User: How can a minibinder satisfy both the backbone of a β-strand and the greasy and charged side chains around it? That is the problem at this site on a bacterial GIY-YIG nuclease family protein.

Target: MKLKRCIKDSKWRKALSDVYGVYVITDKNTGKQYVGSAYGENGIFGRWSAYLKKDGYDSNEYPNTKFRTLIKEEGFKYIENNFQYAIIEIFPKSELGKNKALDREKYWKKVLRTFENGYNAN

Starting binder: DNEKFILLQIPADLSQEEAEKELEEFINSIEFKSEKIKKAILEAGKLIIKARDGDLEALQKLLKNPDAPNFIAFGKLDGYLTMLFFDFKN

Predicted structure:
């Protein structure tokens, strides 16, 4: 619900369609975190629109066994109730901005230990 | 009510004290329905300023705070620290 409201807001959509970035999803119930980057056609808006549905968290194109297990065990309602979404770095929508976002994604995965203690898988 | 969307930009090279003053002035210029919400956004913004300078403890406090706005974005772009707060009530 909360993410759906953000996606439908025209000011939010405009602000985040034109930038790349690194984001952290935090499970407020457990403190577990996921780090990702957005560098697609519609920037952060485009990547975050996918998180409105189960397939945004685990799909053939973007497999994630930890999110798959979470959704199977707790249901998608768990995500809707407990996940907080934060963008922690923003970059220009350019080739250089994409490269920087990818580099900073790796950095934050290491610093926040999201493979060891969070939802990053593989 | 209006959209719950706050966008703030301050020069990225300000000191912590200067950046907090700019944040406070901006937030104080906005009418909030609740003092609790205003304080939560102000606290989140102060943590963002600390996280800008590499303070990992401040970043984790921001990201794991159950009372923080439901959606937060920040980053440095073109010499400015940009902050965005959305959905900071219901």
């Amino acid at each position: 619900m909360k993410l759906k409201r953000c996606i439908k807001d025209s000011k939010w959509r405009k602000a985040l369609s034109d930038v790349y970035g690194v984001y952290v999803i935090t499970d407020k119930n457990t403190g577990k975190q996921y780090v990702g980057s957005a560098y697609g056609e519609n920037g952060i808006f485009g990547r975050w629109s996918a998180y409105l549905k189960k397939d945004g968290y685990d799909s053939n194109e973007y497999p994630n066994t930890k999110f798959r297990t979470l959704i199977k065990e707790e249901g998608f309602k768990y995500i809707e109730n407990n996940f907080q979404y934060a963008i922690i770095e923003i970059f220009p929508k350019s080739e250089l901005g994409k490269n920087k976002a990818l580099d900073r994604e790796k950095y934050w995965k290491k610093v926040l230990r999201t493979f060891e203690n969070g939802y990053n898988a593989n | 009510d209006n959209e719950k969307f706050i966008l703030l930009q301050i020069p990225a090279d300000l000191s912590q004290e200067e950046a907090e003053k700019e944040l406070e002035e901006f937030i104080n210029s906005i009418e909030f329905k609740s003092e609790k919400i205003k304080k939560a956004i102000l606290e989140a913004g102060k943590l963002i300023i600390k996280a800008r300078d590499g303070d990992l403890e401040a970043l984790q406090k921001l990201l794991k705070n159950p009372d923080a706005p439901n959606f937060i974005a920040f980053g440095k772009l073109d010499g400015y620290l940009t902050m965005l707060f959305f959905d900071f009530k219901n």

Reply: The starting design pairs its second strand with the target's strand at Tyr85 and Ile87, and lays its third helix across target Val24 and Trp108. All structures and binding effects here are computed, not measured.

User: Is Lys64Arg+Ala73Val worth synthesizing for tighter binding?

Reply: No, it is predicted to bind far worse. Binder Lys64 rested against target Gly31, and Ala73 against target Ile87. The variant has no reliable modelled placement, so crowding by either larger residue is only a guess.

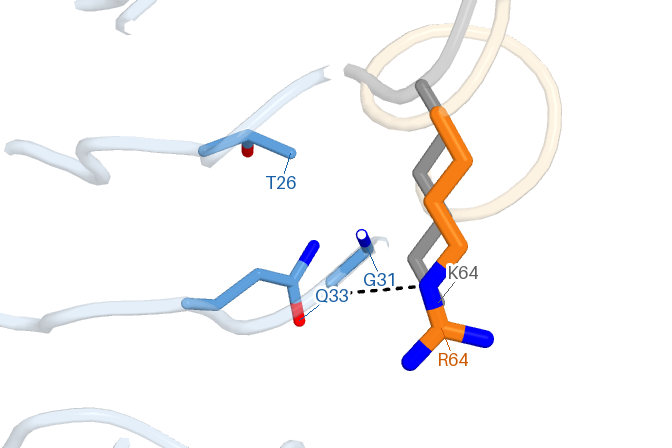
Lys64Arg near target Thr26, Gly31 and Gln33, with the old side chain gray, the new one orange and target residues blue. Each close-up shows one of several predicted models, with close polar atoms joined by dashes; some don't hold up in repeat predictions, and the text doesn't count them.

User: In which direction does Phe71Trp+Phe74Met push binding?

Reply: Sharply downward, in the prediction. On the binder's pairing strand, Phe71 sat among target Cys6, Trp12, Leu16, Trp48 and Tyr85, while Phe74 touched target Ile88. No dependable complex emerges. Tryptophan may be too bulky, or methionine too flexible.

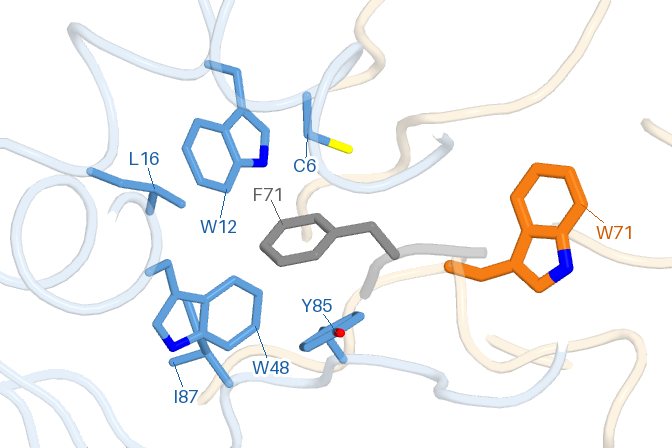
Phe71Trp, overlaid on the earlier pose, near target Trp12, Trp48 and Tyr85.

User: Does Gln60Asp+Phe74Glu bring about stronger binding?

Reply: No, predicted binding weakens greatly, with no credible docking. Binder Gln60 hydrogen-bonded to target Gln33, which shorter aspartate may not reach. Glutamate at 74 would put charge beside the target's greasy Ile88. Either could be costly.

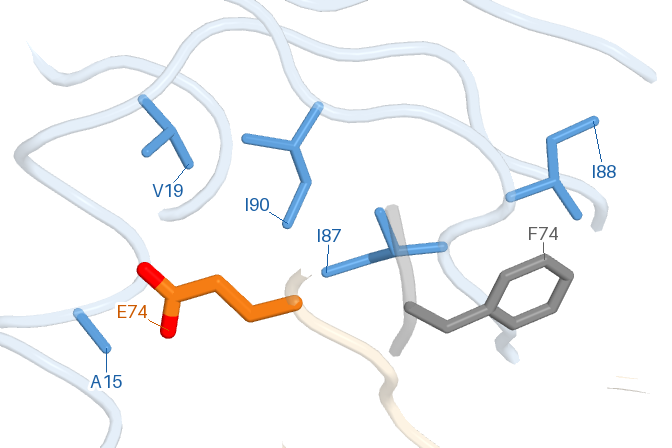
Phe74Glu near target Ile87, Ile88 and Ile90.

User: What's Lys64Glu likely to do to binding?

Reply: It is expected to diminish it. This helix position now only grazes target Gly31. Binder Leu7 gains contact with target Trp12, but binder Phe71 and Phe86 lose it, and Phe5 leaves target Lys11. Lysine's longer chain may help seat the helix.

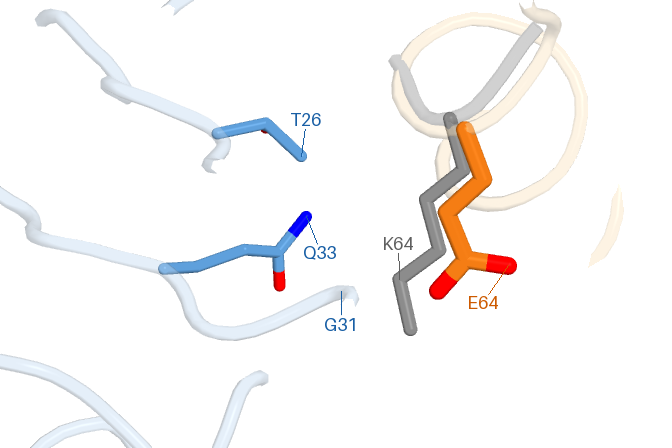
Lys64Glu near target Thr26, Gly31 and Gln33.

User: True or false: Glu3Gln+Ala68Ile would favor binding.

Reply: False; it is predicted to disfavor binding strongly. Binder Glu3 lay near the like-charged target Asp9, and Ala68, also in a loop, skimmed target Gln84. Removing repulsion sounds helpful, yet the variant finds no trustworthy position. The old contacts don't explain why.

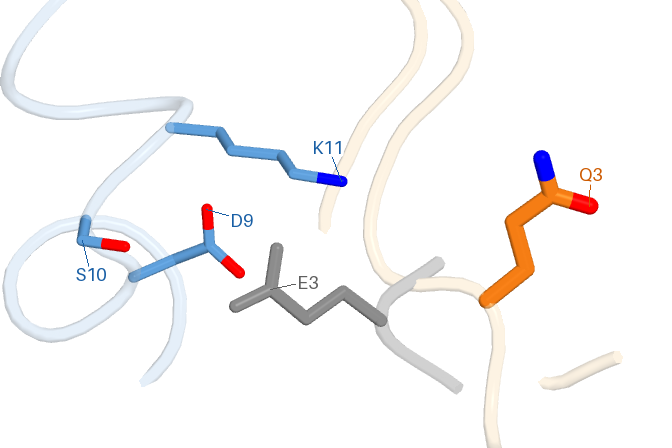
Glu3Gln, overlaid on the earlier pose, near target Asp9 and Lys11.

User: Is Glu3Gln+Gln60Arg worth making?

Reply: No, its predicted binding is much weaker, and its placement is unresolved. Arginine may not preserve binder Gln60's hydrogen bond to target Gln33. Glu3Gln appears in both this round and the previous one, but never alone, so blame stays open.

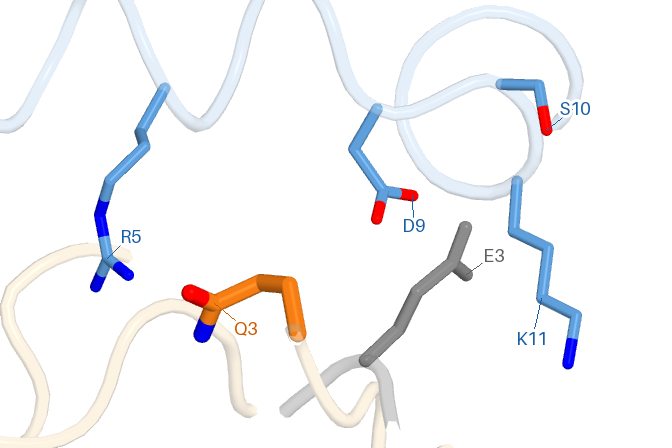
Glu3Gln, overlaid on the earlier pose, near target Arg5 and Asp9.

User: Which way does Leu63Phe push binding?

Reply: Steeply downward, as modelled. Binder Leu63 nestled against target Val24 from the helix, and this mutation alone leaves no convincing complex. A rigid ring presumably fits that space less well than leucine.

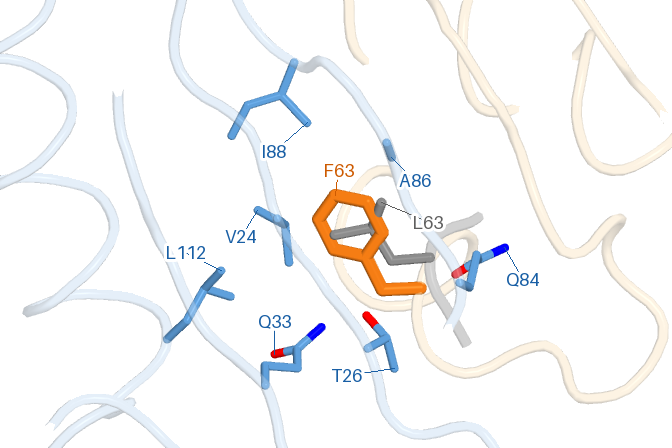
Leu63Phe near target Val24, Ala86 and Ile88.

User: Does Gln60Ile+Asn65Thr strengthen binding?

Reply: No, computed binding weakens greatly, and the docking becomes uncertain. Isoleucine cannot make binder Gln60's side-chain hydrogen bond to target Gln33. That is a plausible cause, though loop residue Asn65, which brushed target Gln84, changes too.

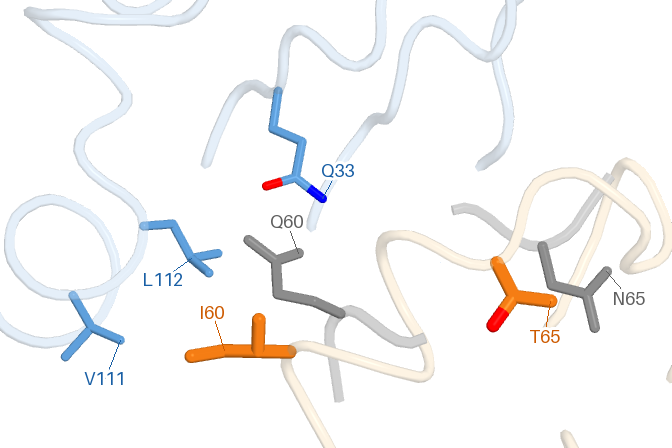
Gln60Ile+Asn65Thr, with target Gln33, Val111 and Leu112.

User: What are Phe74Leu+Phe86Tyr likely to do?

Reply: They are predicted to diminish binding severely, with no settled arrangement. Binder Phe74 loses the ring that met target Ile88, while Phe86, on the third strand, gains a hydroxyl near target Cys6 and Trp12. Even conservative swaps may upset this packing.

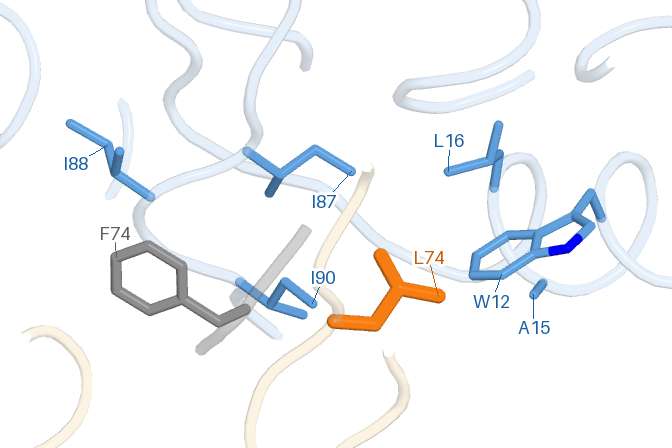
Phe74Leu near target Ile87, Ile88 and Ile90.

User: True or false: Glu3Asp+Asp87Gly would favor binding.

Reply: True, in the prediction, and this becomes the best design so far. Binder Glu3 sat near target Asp9; Asp3 instead forms a salt bridge with target Arg5, taking over from binder Asp87. Gly87 makes no lasting contact. Binder Leu77 also gains target Ile90, although binder Lys89 nears the like-charged target Lys2. Relieved repulsion and added packing may contribute, but neither mutation can be credited alone.

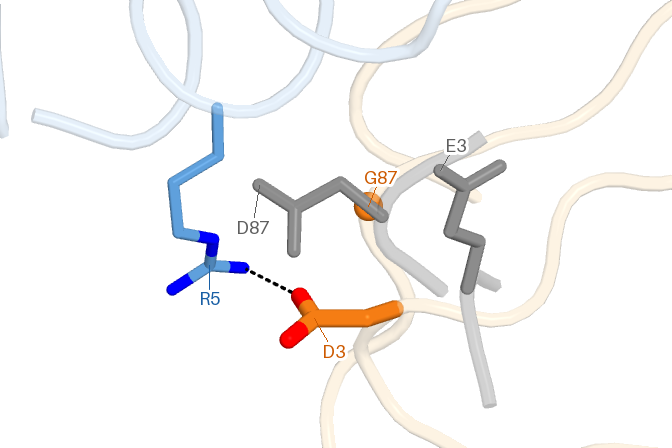
Glu3Asp+Asp87Gly by target Arg5, with the old binder overlaid on the new pose.

User: Is Leu59Lys+Leu63Ile worth synthesizing on that background?

Reply: No, it is expected to bind far worse, with no reliable docking. These binder leucines covered target Trp108 and Val24, respectively. Lysine brings charge to a greasy patch, and β-branched isoleucine changes the helix's surface; either may spoil the fit.

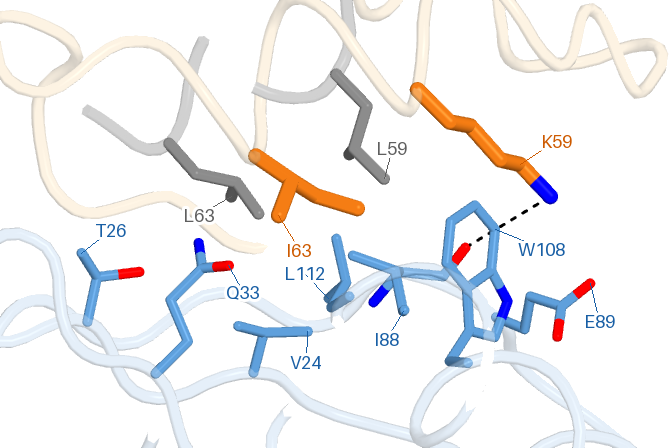
Leu59Lys+Leu63Ile near target Val24, Ile88 and Trp108.

User: In which direction does Leu56Phe push binding?

Reply: Far downward, by prediction. Binder Leu56 leaned on target Val111, and the variant cannot be placed with confidence. Both side chains are hydrophobic, so size or shape is the likely problem.

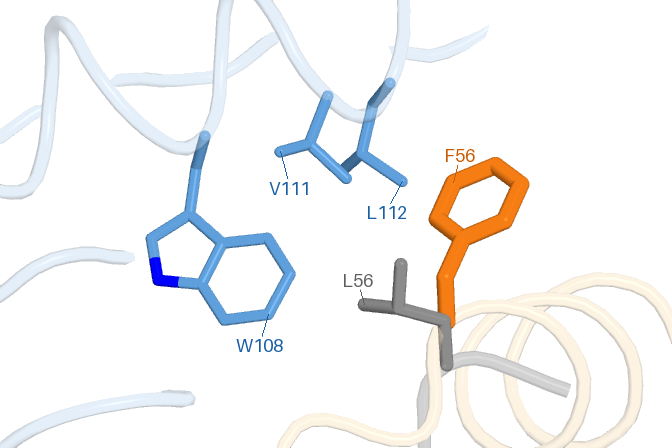
Leu56Phe near target Trp108, Val111 and Leu112.

User: Does Asp3Tyr bring about stronger binding?

Reply: No; predicted binding roughly matches the best design so far, which keeps Asp3. Tyrosine replaces the salt bridge to target Arg5 with a hydrogen bond and packing against that same arginine. Binder Lys89 also moves away from target Lys2 and Lys28. Negative charge at position 3 seems dispensable.

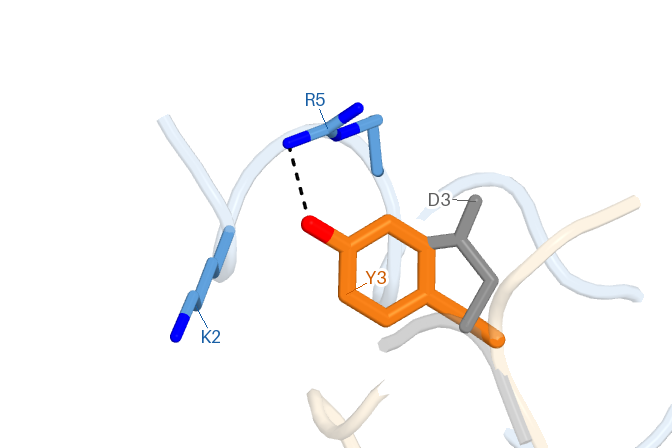
Asp3Tyr near target Lys2 and Arg5.

User: What's Pro66Asp likely to do?

Reply: It greatly diminishes modelled binding. Binder Pro66 only brushed target Lys28, whereas aspartate forms a salt bridge with it. But binder Asn70 loses its hydrogen bond to that lysine, and binder Asn70 and Ile72 lose backbone pairing with target Tyr85. A new backbone bond from binder Phe74 to target Glu89 apparently cannot compensate. Proline's rigidity may position the loop leading into the strand.

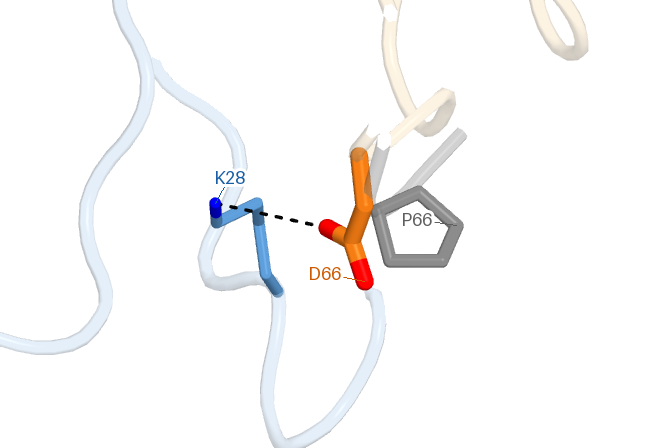
Pro66Asp beside target Lys28.

User: True or false: Phe71Asn would favor binding.

Reply: False; it is expected to disfavor binding heavily. In the best design so far, Phe71 touches target Lys2, Leu3, Cys6, Trp12 and Tyr85; asparagine merely grazes Tyr85. The binder shifts, gaining contacts with target Ile88 and Trp48 but losing those with Arg5, Lys11 and Ile90. The phenyl ring seems to anchor the strand.

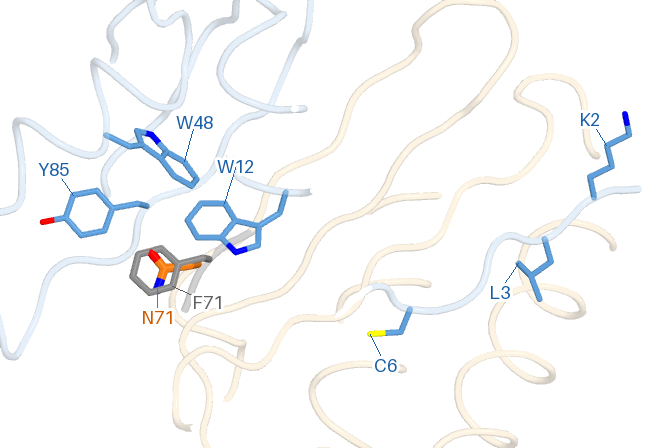
Phe71Asn near target Cys6, Trp12 and Tyr85.

User: Is Leu63Phe+Asn70Gln worth making?

Reply: No, it is predicted to bind worse. Binder Phe63 reaches target Ile88 as well as Val24. Binder Gln70 keeps its strand pairing but hydrogen-bonds to target Phe83's backbone instead of Lys28. The helix loses its contacts with target Gln33 and Gly31, and binder Phe5 leaves target Lys11. The ring may nudge the helix aside, though both mutations could matter.

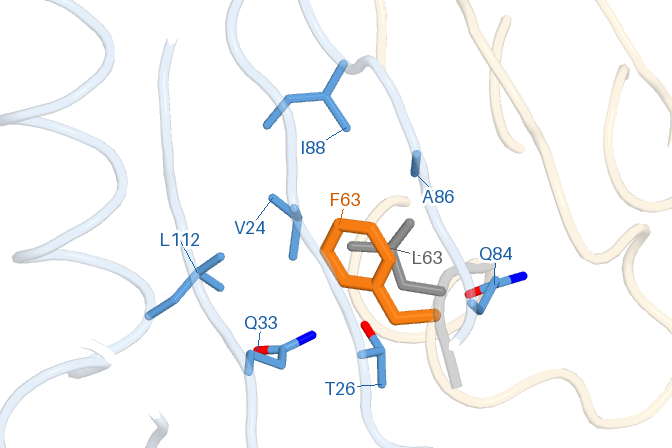
Leu63Phe near target Val24, Gln33 and Ile88.

User: Which way does Leu63Ile+Phe86Lys push binding?

Reply: Strongly downward, as computed, with no credible complex. Binder Leu63 met target Val24, while Phe86 lay against target Arg5, Cys6, Asp9 and Trp12. Lysine gives up that aromatic surface, and isoleucine may fit poorly; their effects cannot be separated.

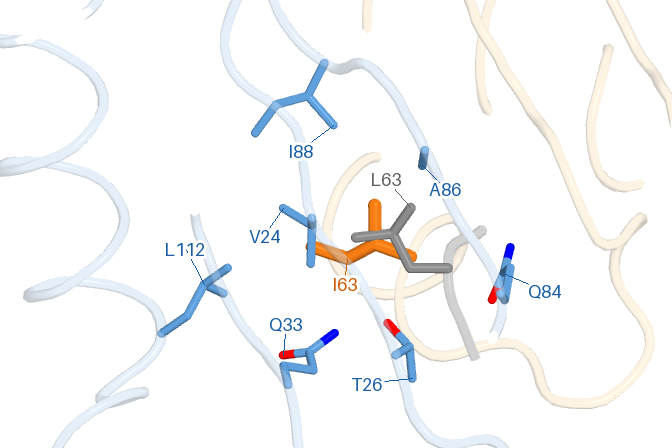
Leu63Ile near target Val24, Ala86 and Ile88.

User: Does Phe5Asn bring about stronger binding?

Reply: Yes, stronger binding is predicted, and the mutation is kept. This binder loop position trades packing against target Lys11 and Trp12 for a hydrogen bond to target Asp9. Binder Leu59 gains target Ile88, and Leu77 gains target Phe91, while binder Phe71 leaves target Trp12 and Phe86 leaves target Arg5. Binder Lys89 also moves away from target Lys28. A small amide may suit this charged edge and let the binder settle differently.

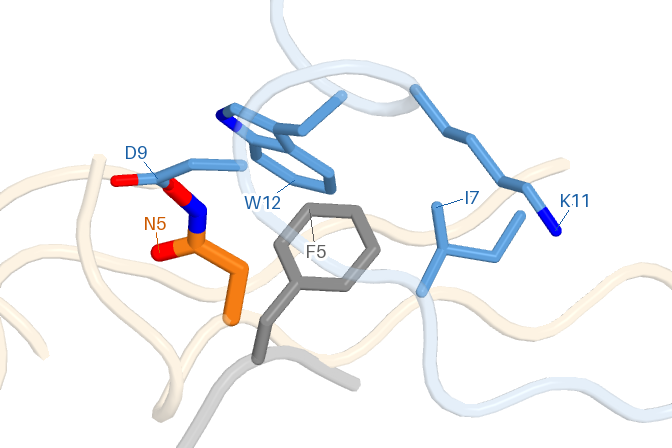
Phe5Asn near target Asp9, Lys11 and Trp12.

User: Which design is best overall, and what does this target want?

Reply: The best carries Glu3Asp+Phe5Asn+Asp87Gly. It is predicted to bind far better than the start, with a confidently modelled interface.

Final binder: DNDKNILLQIPADLSQEEAEKELEEFINSIEFKSEKIKKAILEAGKLIIKARDGDLEALQKLLKNPDAPNFIAFGKLDGYLTMLFFGFKN

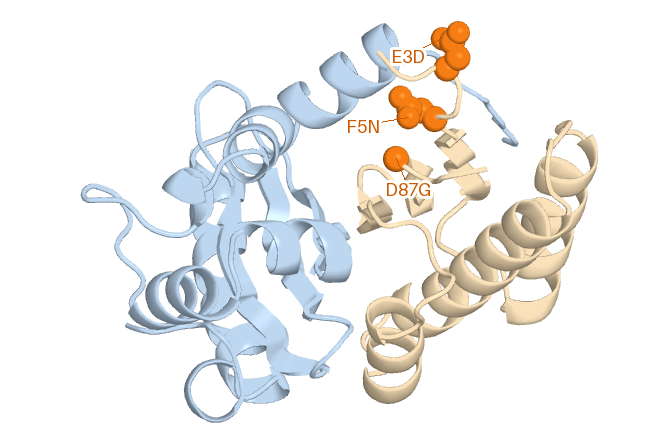
The final complex, with the target pale blue, the binder pale orange and side chains differing from the start as orange spheres.

The predictions favor preserving backbone pairing from binder Asn70, Ile72 and Phe74 to target Tyr85 and Ile87, with Pro66 in the preceding loop and Phe71 against target Tyr85. Hydrophobic side chains complete that face: binder Ala73 on target Ile87, Phe74 on Ile88, Leu77 on Ile90 through Pro92, and Leu84 and Phe86 on Trp12.

On the binder's helix, they favor leucines at 56, 59 and 63, against target Val111, Trp108 and Val24 respectively, with Gln60 bonding to target Gln33 and Lys64 beside target Gly31. The support for positions 59, 60, 73, 74 and 86 comes from paired mutations, so it is less certain.

The predicted gains lie in the binder's terminal loops: aspartate at 3 together with glycine at 87, and asparagine at 5 facing target Asp9. Tyrosine serves about equally at 3. The predictions argue against phenylalanine at 56 or 63, glutamate at 64, a small polar residue at 71, and a new salt bridge that comes at the cost of strand pairing.